# Nanobody designs against a Streptomyces PucR family transcriptional regulator

Target, a Streptomyces PucR family transcriptional regulator, possibly a single domain: MSAVDEQAAAPTAPAAEDPIDVGTIEATIAAALRSGTSSMHAGEIVDLERMLRGHIALLLPSARQAAERLWRGGIDWHRRTARLDGIERQTRQGLGDSTFSGLVQVQLLARDCLWLLDEYTMRVAP

Starting nanobody, numbered sequentially along the chain: QVQLVESGGGLVQVGGSLRLSCVVSGSVSSLYIMGWYRQAPGKRREMVADITRSGTTIYAGSVKGRFTISRDNAKKTSYLQMNNVKPEDTGVYYCRLLSQEDYWGQGTQVTVSS

Co-folded model of the target and the binder:
């Protein structure tokens, strides 16, 4: 009972009881950032966008929480907070609400997701 | 200076095997996704295989079951084991490292002869 709050999954995802599936997130990022994706189908783009937005939503709260542990007068806090704010702005843009093509939007989301996943992985690594 | 150096390319008979290696040299903050691409004359460069840091592998449909990608993080090396090669596997093979930036090797020629 007392160990529940140690890894209560509160810092991870809205469905906090399950660990984040790093492999699935990595596969989505790999697909989205594969070179030569200019021939990707519109349906694939929509699917990748949905998955990337879900992955970002899963990772972002714990990244915010980790940033709150930094000294707020420091450059690292400001830099990380600015990056997280940018990620939130990027995820609010839809495929139809952007001046970017759907593929460019997916690639930007994938870069955001990669940054978040790398941060997550370093925090939970033994 | 990050450099990716491929080796192991060459001439191989149809149905044969070949192993490609790619060594990453220089200071890289992350060896996140390592991959192999290929380009045949007159065609676009296409993905062959990716392997993530956690070991998840992804293959092009045309090579599934014949090629195997692996990596050795301590040696900063990826490998592409090509088995049961076919004429359509002929091309220049490039290794790729997705880190904070994209890095590419210079390519190694693979030629499948009958």
């Amino acid at each position: 009972m007392s160990a529940v709050d140690e890894q209560a999954a509160a810092p991870t995802a809205p469905a906090a009881e399950d660990p984040i599936d790093v492999g699935t997130i990595e596969a989505t990022i790999a697909a989205a950032l594969r070179s030569g994706t200019s021939s990707m189908h519109a349906g694939e783009i929509v699917d990748l966008e949905r998955m990337l937005r879900g992955h970002i939503a899963l990772l972002l709260p714990s990244a915010r929480q980790a940033a709150e542990r930094l000294w707020r007068g420091g450059i690292d806090w400001h830099r990380r907070t600015a990056r997280l704010d940018g990620i939130e702005r990027q995820t609010r843009q839809g495929l139809g609400d952007s001046t970017f093509s759907g593929l460019v939007q997916v690639q930007l989301l994938a870069r955001d997701c990669l940054w978040l996943l790398d941060e997550y992985t370093m925090r939970v690594a033994p | 200076q990050v450099q990716l150096v491929e080796s192991g390319g060459g001439l191989v008979q149809v149905g044969g095997s070949l192993r490609l290696s790619c060594v990453v040299s220089g200071s890289v903050s992350s060896l996140y996704i390592m991959g192999w691409y290929r380009q045949a004359p007159g065609k676009r460069r296409e993905m062959v295989a990716d392997i993530t840091r956690s070991g998840t592998t992804i293959y092009a449909g045309s090579v599934k079951g014949r090629f195997t990608i692996s990596r050795d993080n301590a040696k900063k090396t990826s490998y592409l084991q090509m088995n049961n090669v076919k004429p359509e596997d002929t091309g220049v093979y490039y290794c790729r490292l997705l880190s904070q930036e994209d890095y590419w090797g210079q390519g190694t020629q693979v030629t499948v002869s009958s």

All structures and binding outcomes here are computed predictions, not measurements.

## 1. I33N

I33N, in the binder's CDR1, is predicted to weaken binding. Isoleucine rests against A30 on a target helix, whereas asparagine only grazes that residue and the target's E26. The small nonpolar patch probably suits a hydrophobic partner better than an amide.

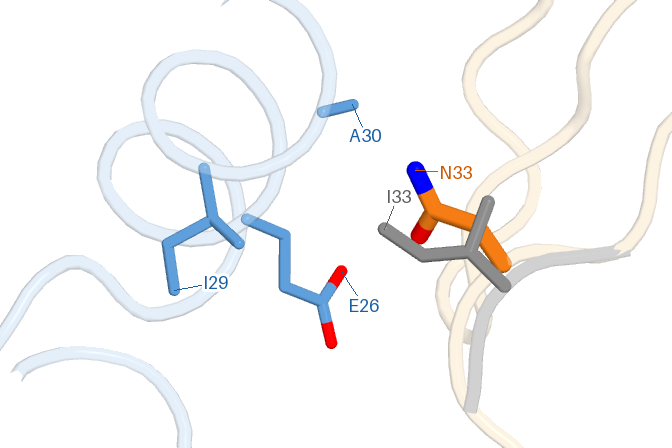
I33N near target E26, I29 and A30, with the old side chain gray, the new one orange and target residues blue. Dashes in these pictures mark polar contacts in a single prediction; the description keeps to bonds found in a majority of the models.

## 2. D102Q

D102Q, in CDR3, is expected to hurt badly. Both side chains have only marginal contact with target R111, and binder S54 loses its backbone hydrogen bond to target E26. Removing a negative charge near arginine may cost some attraction, but the contacts do not explain so large an effect.

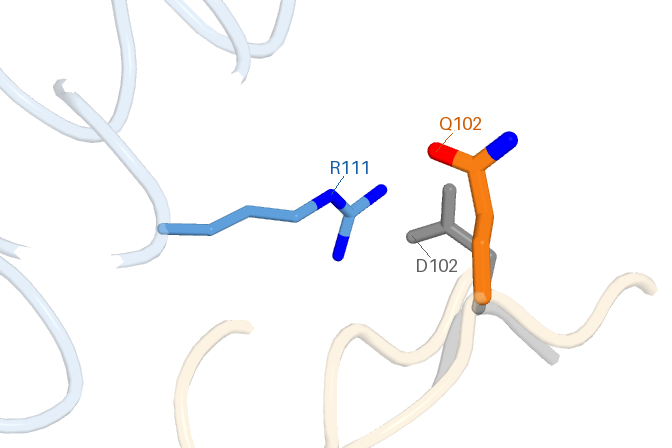
D102Q beside target R111.

## 3. Y32H

Y32H, in CDR1, is predicted to be neutral. Tyrosine lies against target L114. Histidine keeps that contact, adds packing with L117 and D118, and hydrogen-bonds to E26 and D118. Perhaps the cost of taking these polar groups out of water offsets the gain. The template keeps Y32.

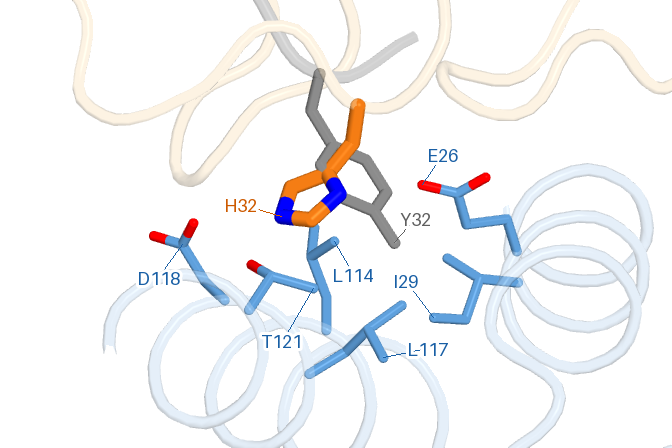
Y32H among target E26, I29, L114, L117, D118 and T121.

## 4. S30R

With S30R, in CDR1, the nanobody is more likely to bind, by the model. Serine hardly reaches target D118, while arginine forms a salt bridge with it and lies against both D118 and M122. Length and positive charge appear to suit this acidic helix face. This design becomes the template.

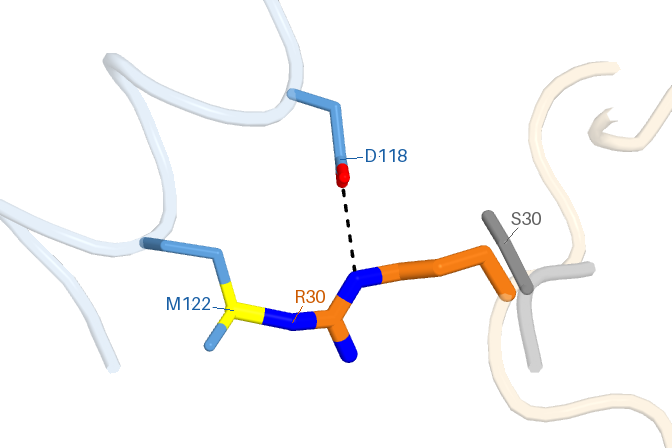
S30R with target D118 and M122.

## 5. S54I

S54I, in CDR2, is predicted to be strongly deleterious. Serine hydrogen-bonds to target E26 through both its hydroxyl and its backbone. Isoleucine does neither and merely brushes G23 and E26. Binder R53 also loses its salt bridge to target D118, and a new one from binder D102 to target R111 does not compensate.

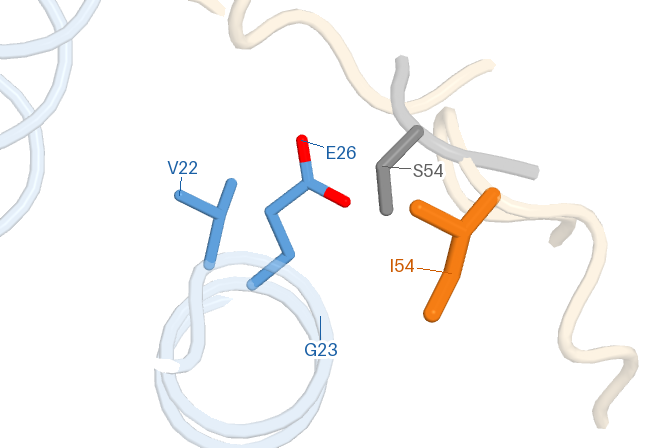
S54I near target V22, G23 and E26.

## 6. S54R

S54R is expected to weaken binding sharply. Arginine settles against target V22 and gives up serine's bonds to E26, forming no salt bridge despite its charge. Binder Y37, S99 and Q100 lose hydrogen bonds too, suggesting that the disturbance spreads well beyond CDR2.

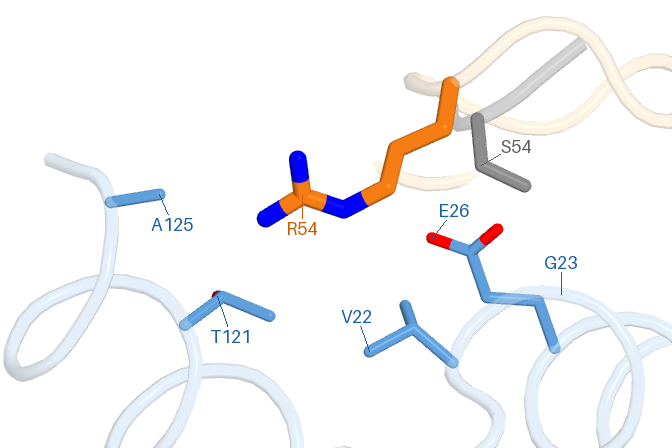
S54R amid target V22, G23, E26, T121 and A125.

## 7. L98R

The CDR3 change L98R is predicted to be very harmful. Arginine still contacts target L33, as leucine does, but brings a charge to a hydrophobic spot near target R111. That mismatch may shift the binder: its Q100 gains packing with target W115, while its Y37 loses its hold on target S35.

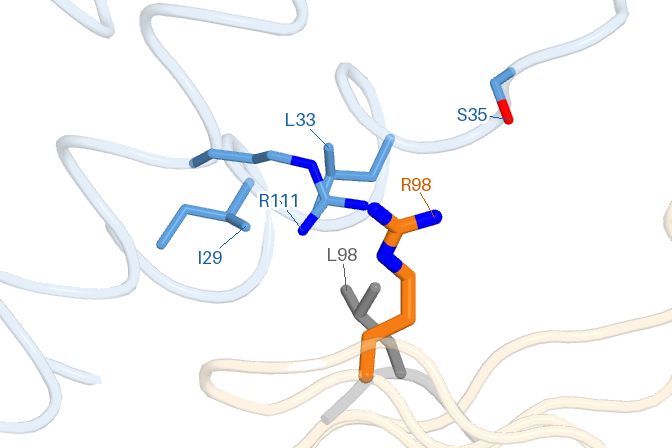
L98R with target I29, L33, S35 and R111.

## 8. T52L

T52L, in CDR2, is expected to hurt. Threonine both touches and hydrogen-bonds to target E26, and leucine retains only the packing. The missing hydroxyl is the likely cause, although binder R30 also loses packing with target D118.

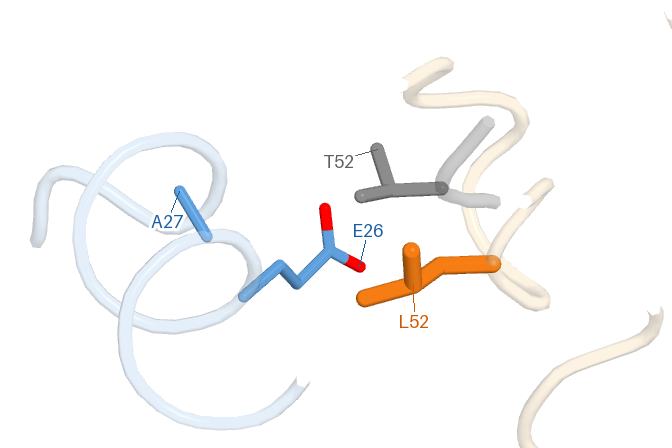
T52L beside target E26 and A27.

## 9. T52Y

T52Y makes the nanobody far less likely to bind, by the model. Tyrosine has a hydroxyl, but it bonds to the backbone of target E26 and A30 in place of the E26 side chain. Binder R30 loses packing with target D118 and M122 and gains a salt bridge to E119. The bulky ring seems to displace the binder.

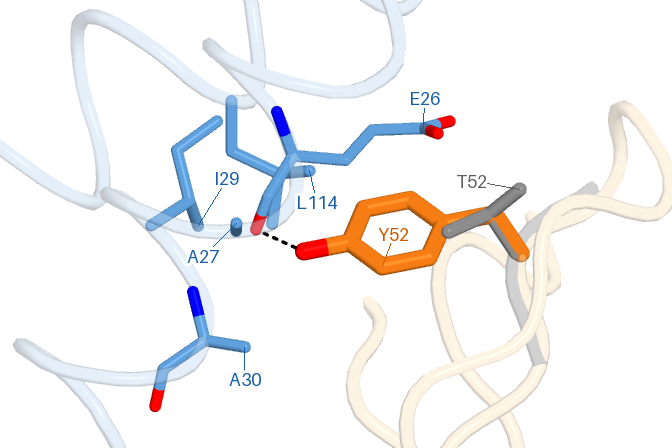
T52Y with target E26, A27, I29, A30 and L114, the old binder overlaid on the new pose.

## 10. R96Q

R96Q, in CDR3, is predicted to weaken binding greatly. Arginine donates a hydrogen bond to the backbone of target L33, while the shorter glutamine only skims R34. Binder Y37 also lets go of target S35, and binder R53 loses its salt bridge. Arginine's reach probably helps anchor this side of the interface.

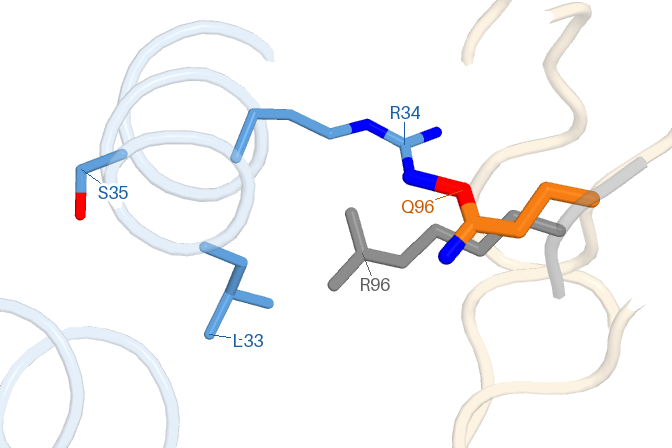
R96Q near target L33, R34 and S35.

## 11. S54T

S54T is predicted to be deleterious, though less so than isoleucine or arginine here. Threonine keeps the side-chain hydrogen bond to target E26 and adds packing with V22 and E26, but the backbone bond disappears. Its extra methyl may hold the loop in a less favorable position.

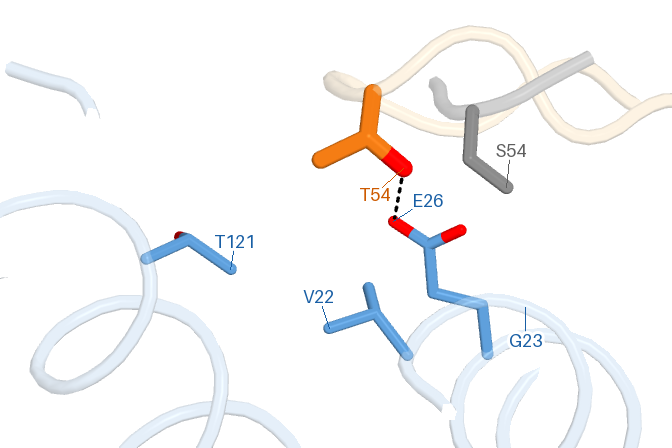
S54T with target V22, G23, E26 and T121.

## 12. S54H

S54H is predicted to be harmless, with no clear gain. Like threonine, histidine bonds to target E26 through its side chain alone and contacts V22, but it also reaches T121, which may offset the lost backbone bond. Across the variants, a side-chain hydrogen bond to E26 seems to limit the damage. The template keeps S54.

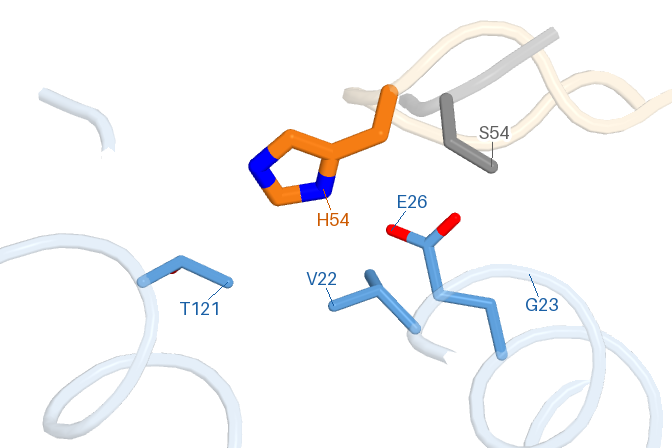
S54H with target V22, G23, E26 and T121.

## 13. R53S

R53S, in CDR2, is predicted to strengthen binding. Arginine forms a salt bridge with target D118 and a hydrogen bond with T121. Serine trades these for backbone and side-chain hydrogen bonds to E26.

CDR1 contacts shift as well. Binder L31 now nestles against target E26, L117 and D118, while binder R30 loses its salt bridge to D118 and Y32 leaves target L114. The smaller residue plausibly makes room for L31 while tightening the grip on E26. This design becomes the template.

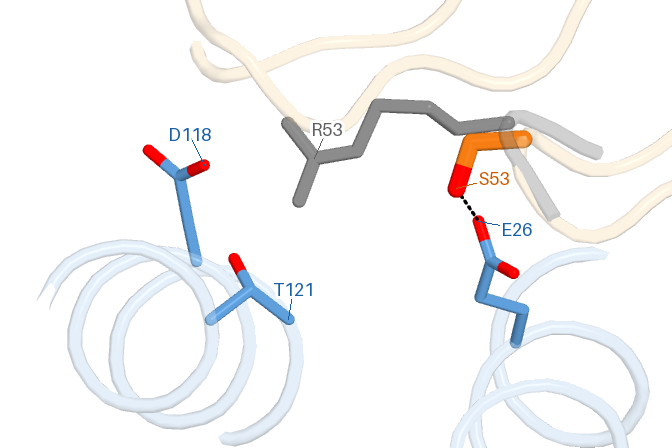
R53S with target E26, D118 and T121.

## 14. S29D

S29D, in CDR1, is expected to be severely harmful. Serine sits at the fringe of target D118, and aspartate puts a second negative charge close to it. Repulsion is the likely explanation.

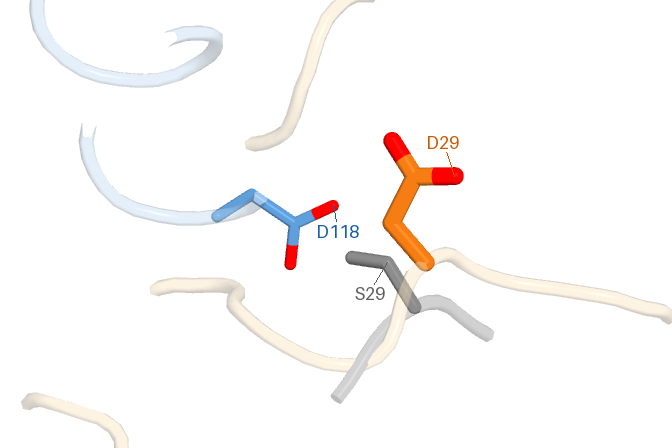
S29D beside target D118.

## 15. Y32D

Y32D is predicted to be harmful. In this template, tyrosine makes only glancing contact with target E26, as does aspartate, so direct contacts explain little. Since histidine is tolerated in the earlier setting, the problem may be added negative charge near an acidic surface, or the loss of a ring that supports CDR1.

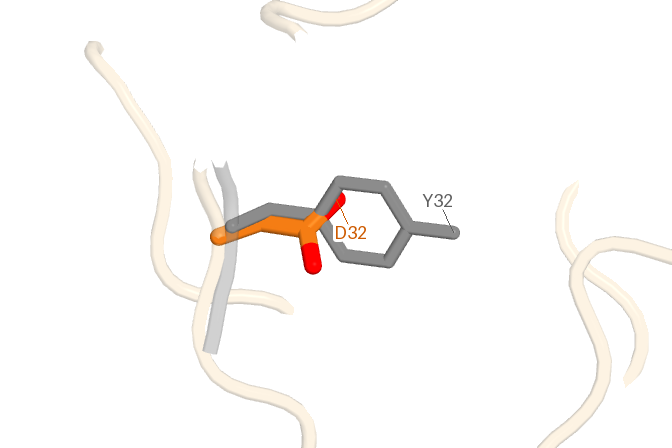
Y32D, with no target residue close enough to be drawn.

## 16. T56I

The model rates the CDR2 change T56I as less likely to bind. Isoleucine presses against target G23, which threonine scarcely meets. However, binder L31 loses contact with target E26, and binder Y37 with target S35. The local gain seems to cost a better fit elsewhere.

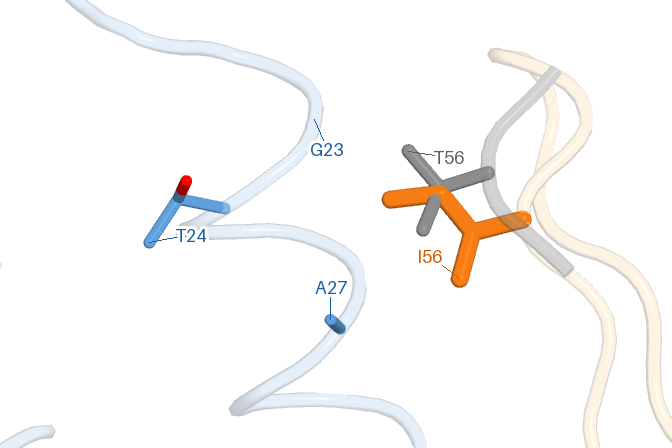
T56I near target G23, T24 and A27.

## 17. R30K

R30K is predicted to be neutral. Arginine now rests against target A125, and lysine instead hydrogen-bonds to the backbone of A125 and P126. Either long, positive side chain appears to suit the target's C-terminal end. The template keeps R30.

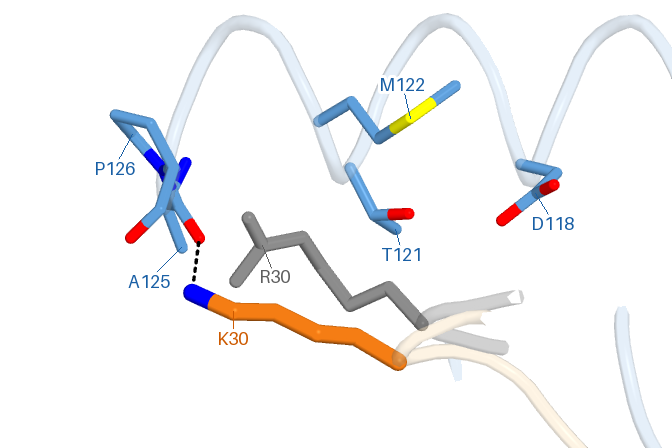
R30K with target D118, T121, M122, A125 and P126.

## What the predictions favor

The best design carries S30R and R53S. It has a confidently modelled interface and is predicted to be far more likely to bind than the starting nanobody.

Final sequence: QVQLVESGGGLVQVGGSLRLSCVVSGSVSRLYIMGWYRQAPGKRREMVADITSSGTTIYAGSVKGRFTISRDNAKKTSYLQMNNVKPEDTGVYYCRLLSQEDYWGQGTQVTVSS

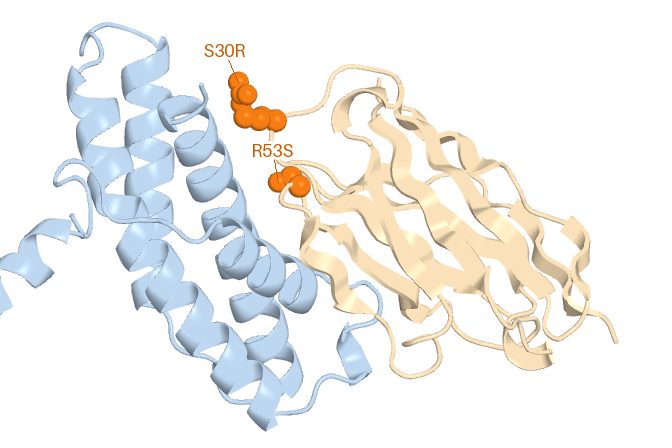
The final complex, with the target pale blue, the binder pale orange and the side chains that differ from the start as orange spheres.

The predictions favor small hydrogen-bond donors around target E26, supplied by binder T52, S53 and S54, with histidine tolerated at 54. They also favor hydrophobic side chains against the target's helices: binder I33 on A30, L98 on L33 and, though never varied, L31 on L117. Binder position 30 suits arginine or lysine.

On the other side of the interface, the predictions favor keeping binder R96, which bonds to the backbone of target L33, and D102, whose role is less clear. Other contacts are modelled but untested: binder Y37 and W104 with target S35, binder M47 and D50 with target R34, and the backbone of binder S99 and Q100 with target R111.

Changes to avoid are acidic residues at binder positions 29 and 32, asparagine at 33, arginine at 98, bulk at 52 or 56, and any residue at 54 that gives up hydrogen bonding to target E26. An added local contact is not expected to help if it loosens these anchors.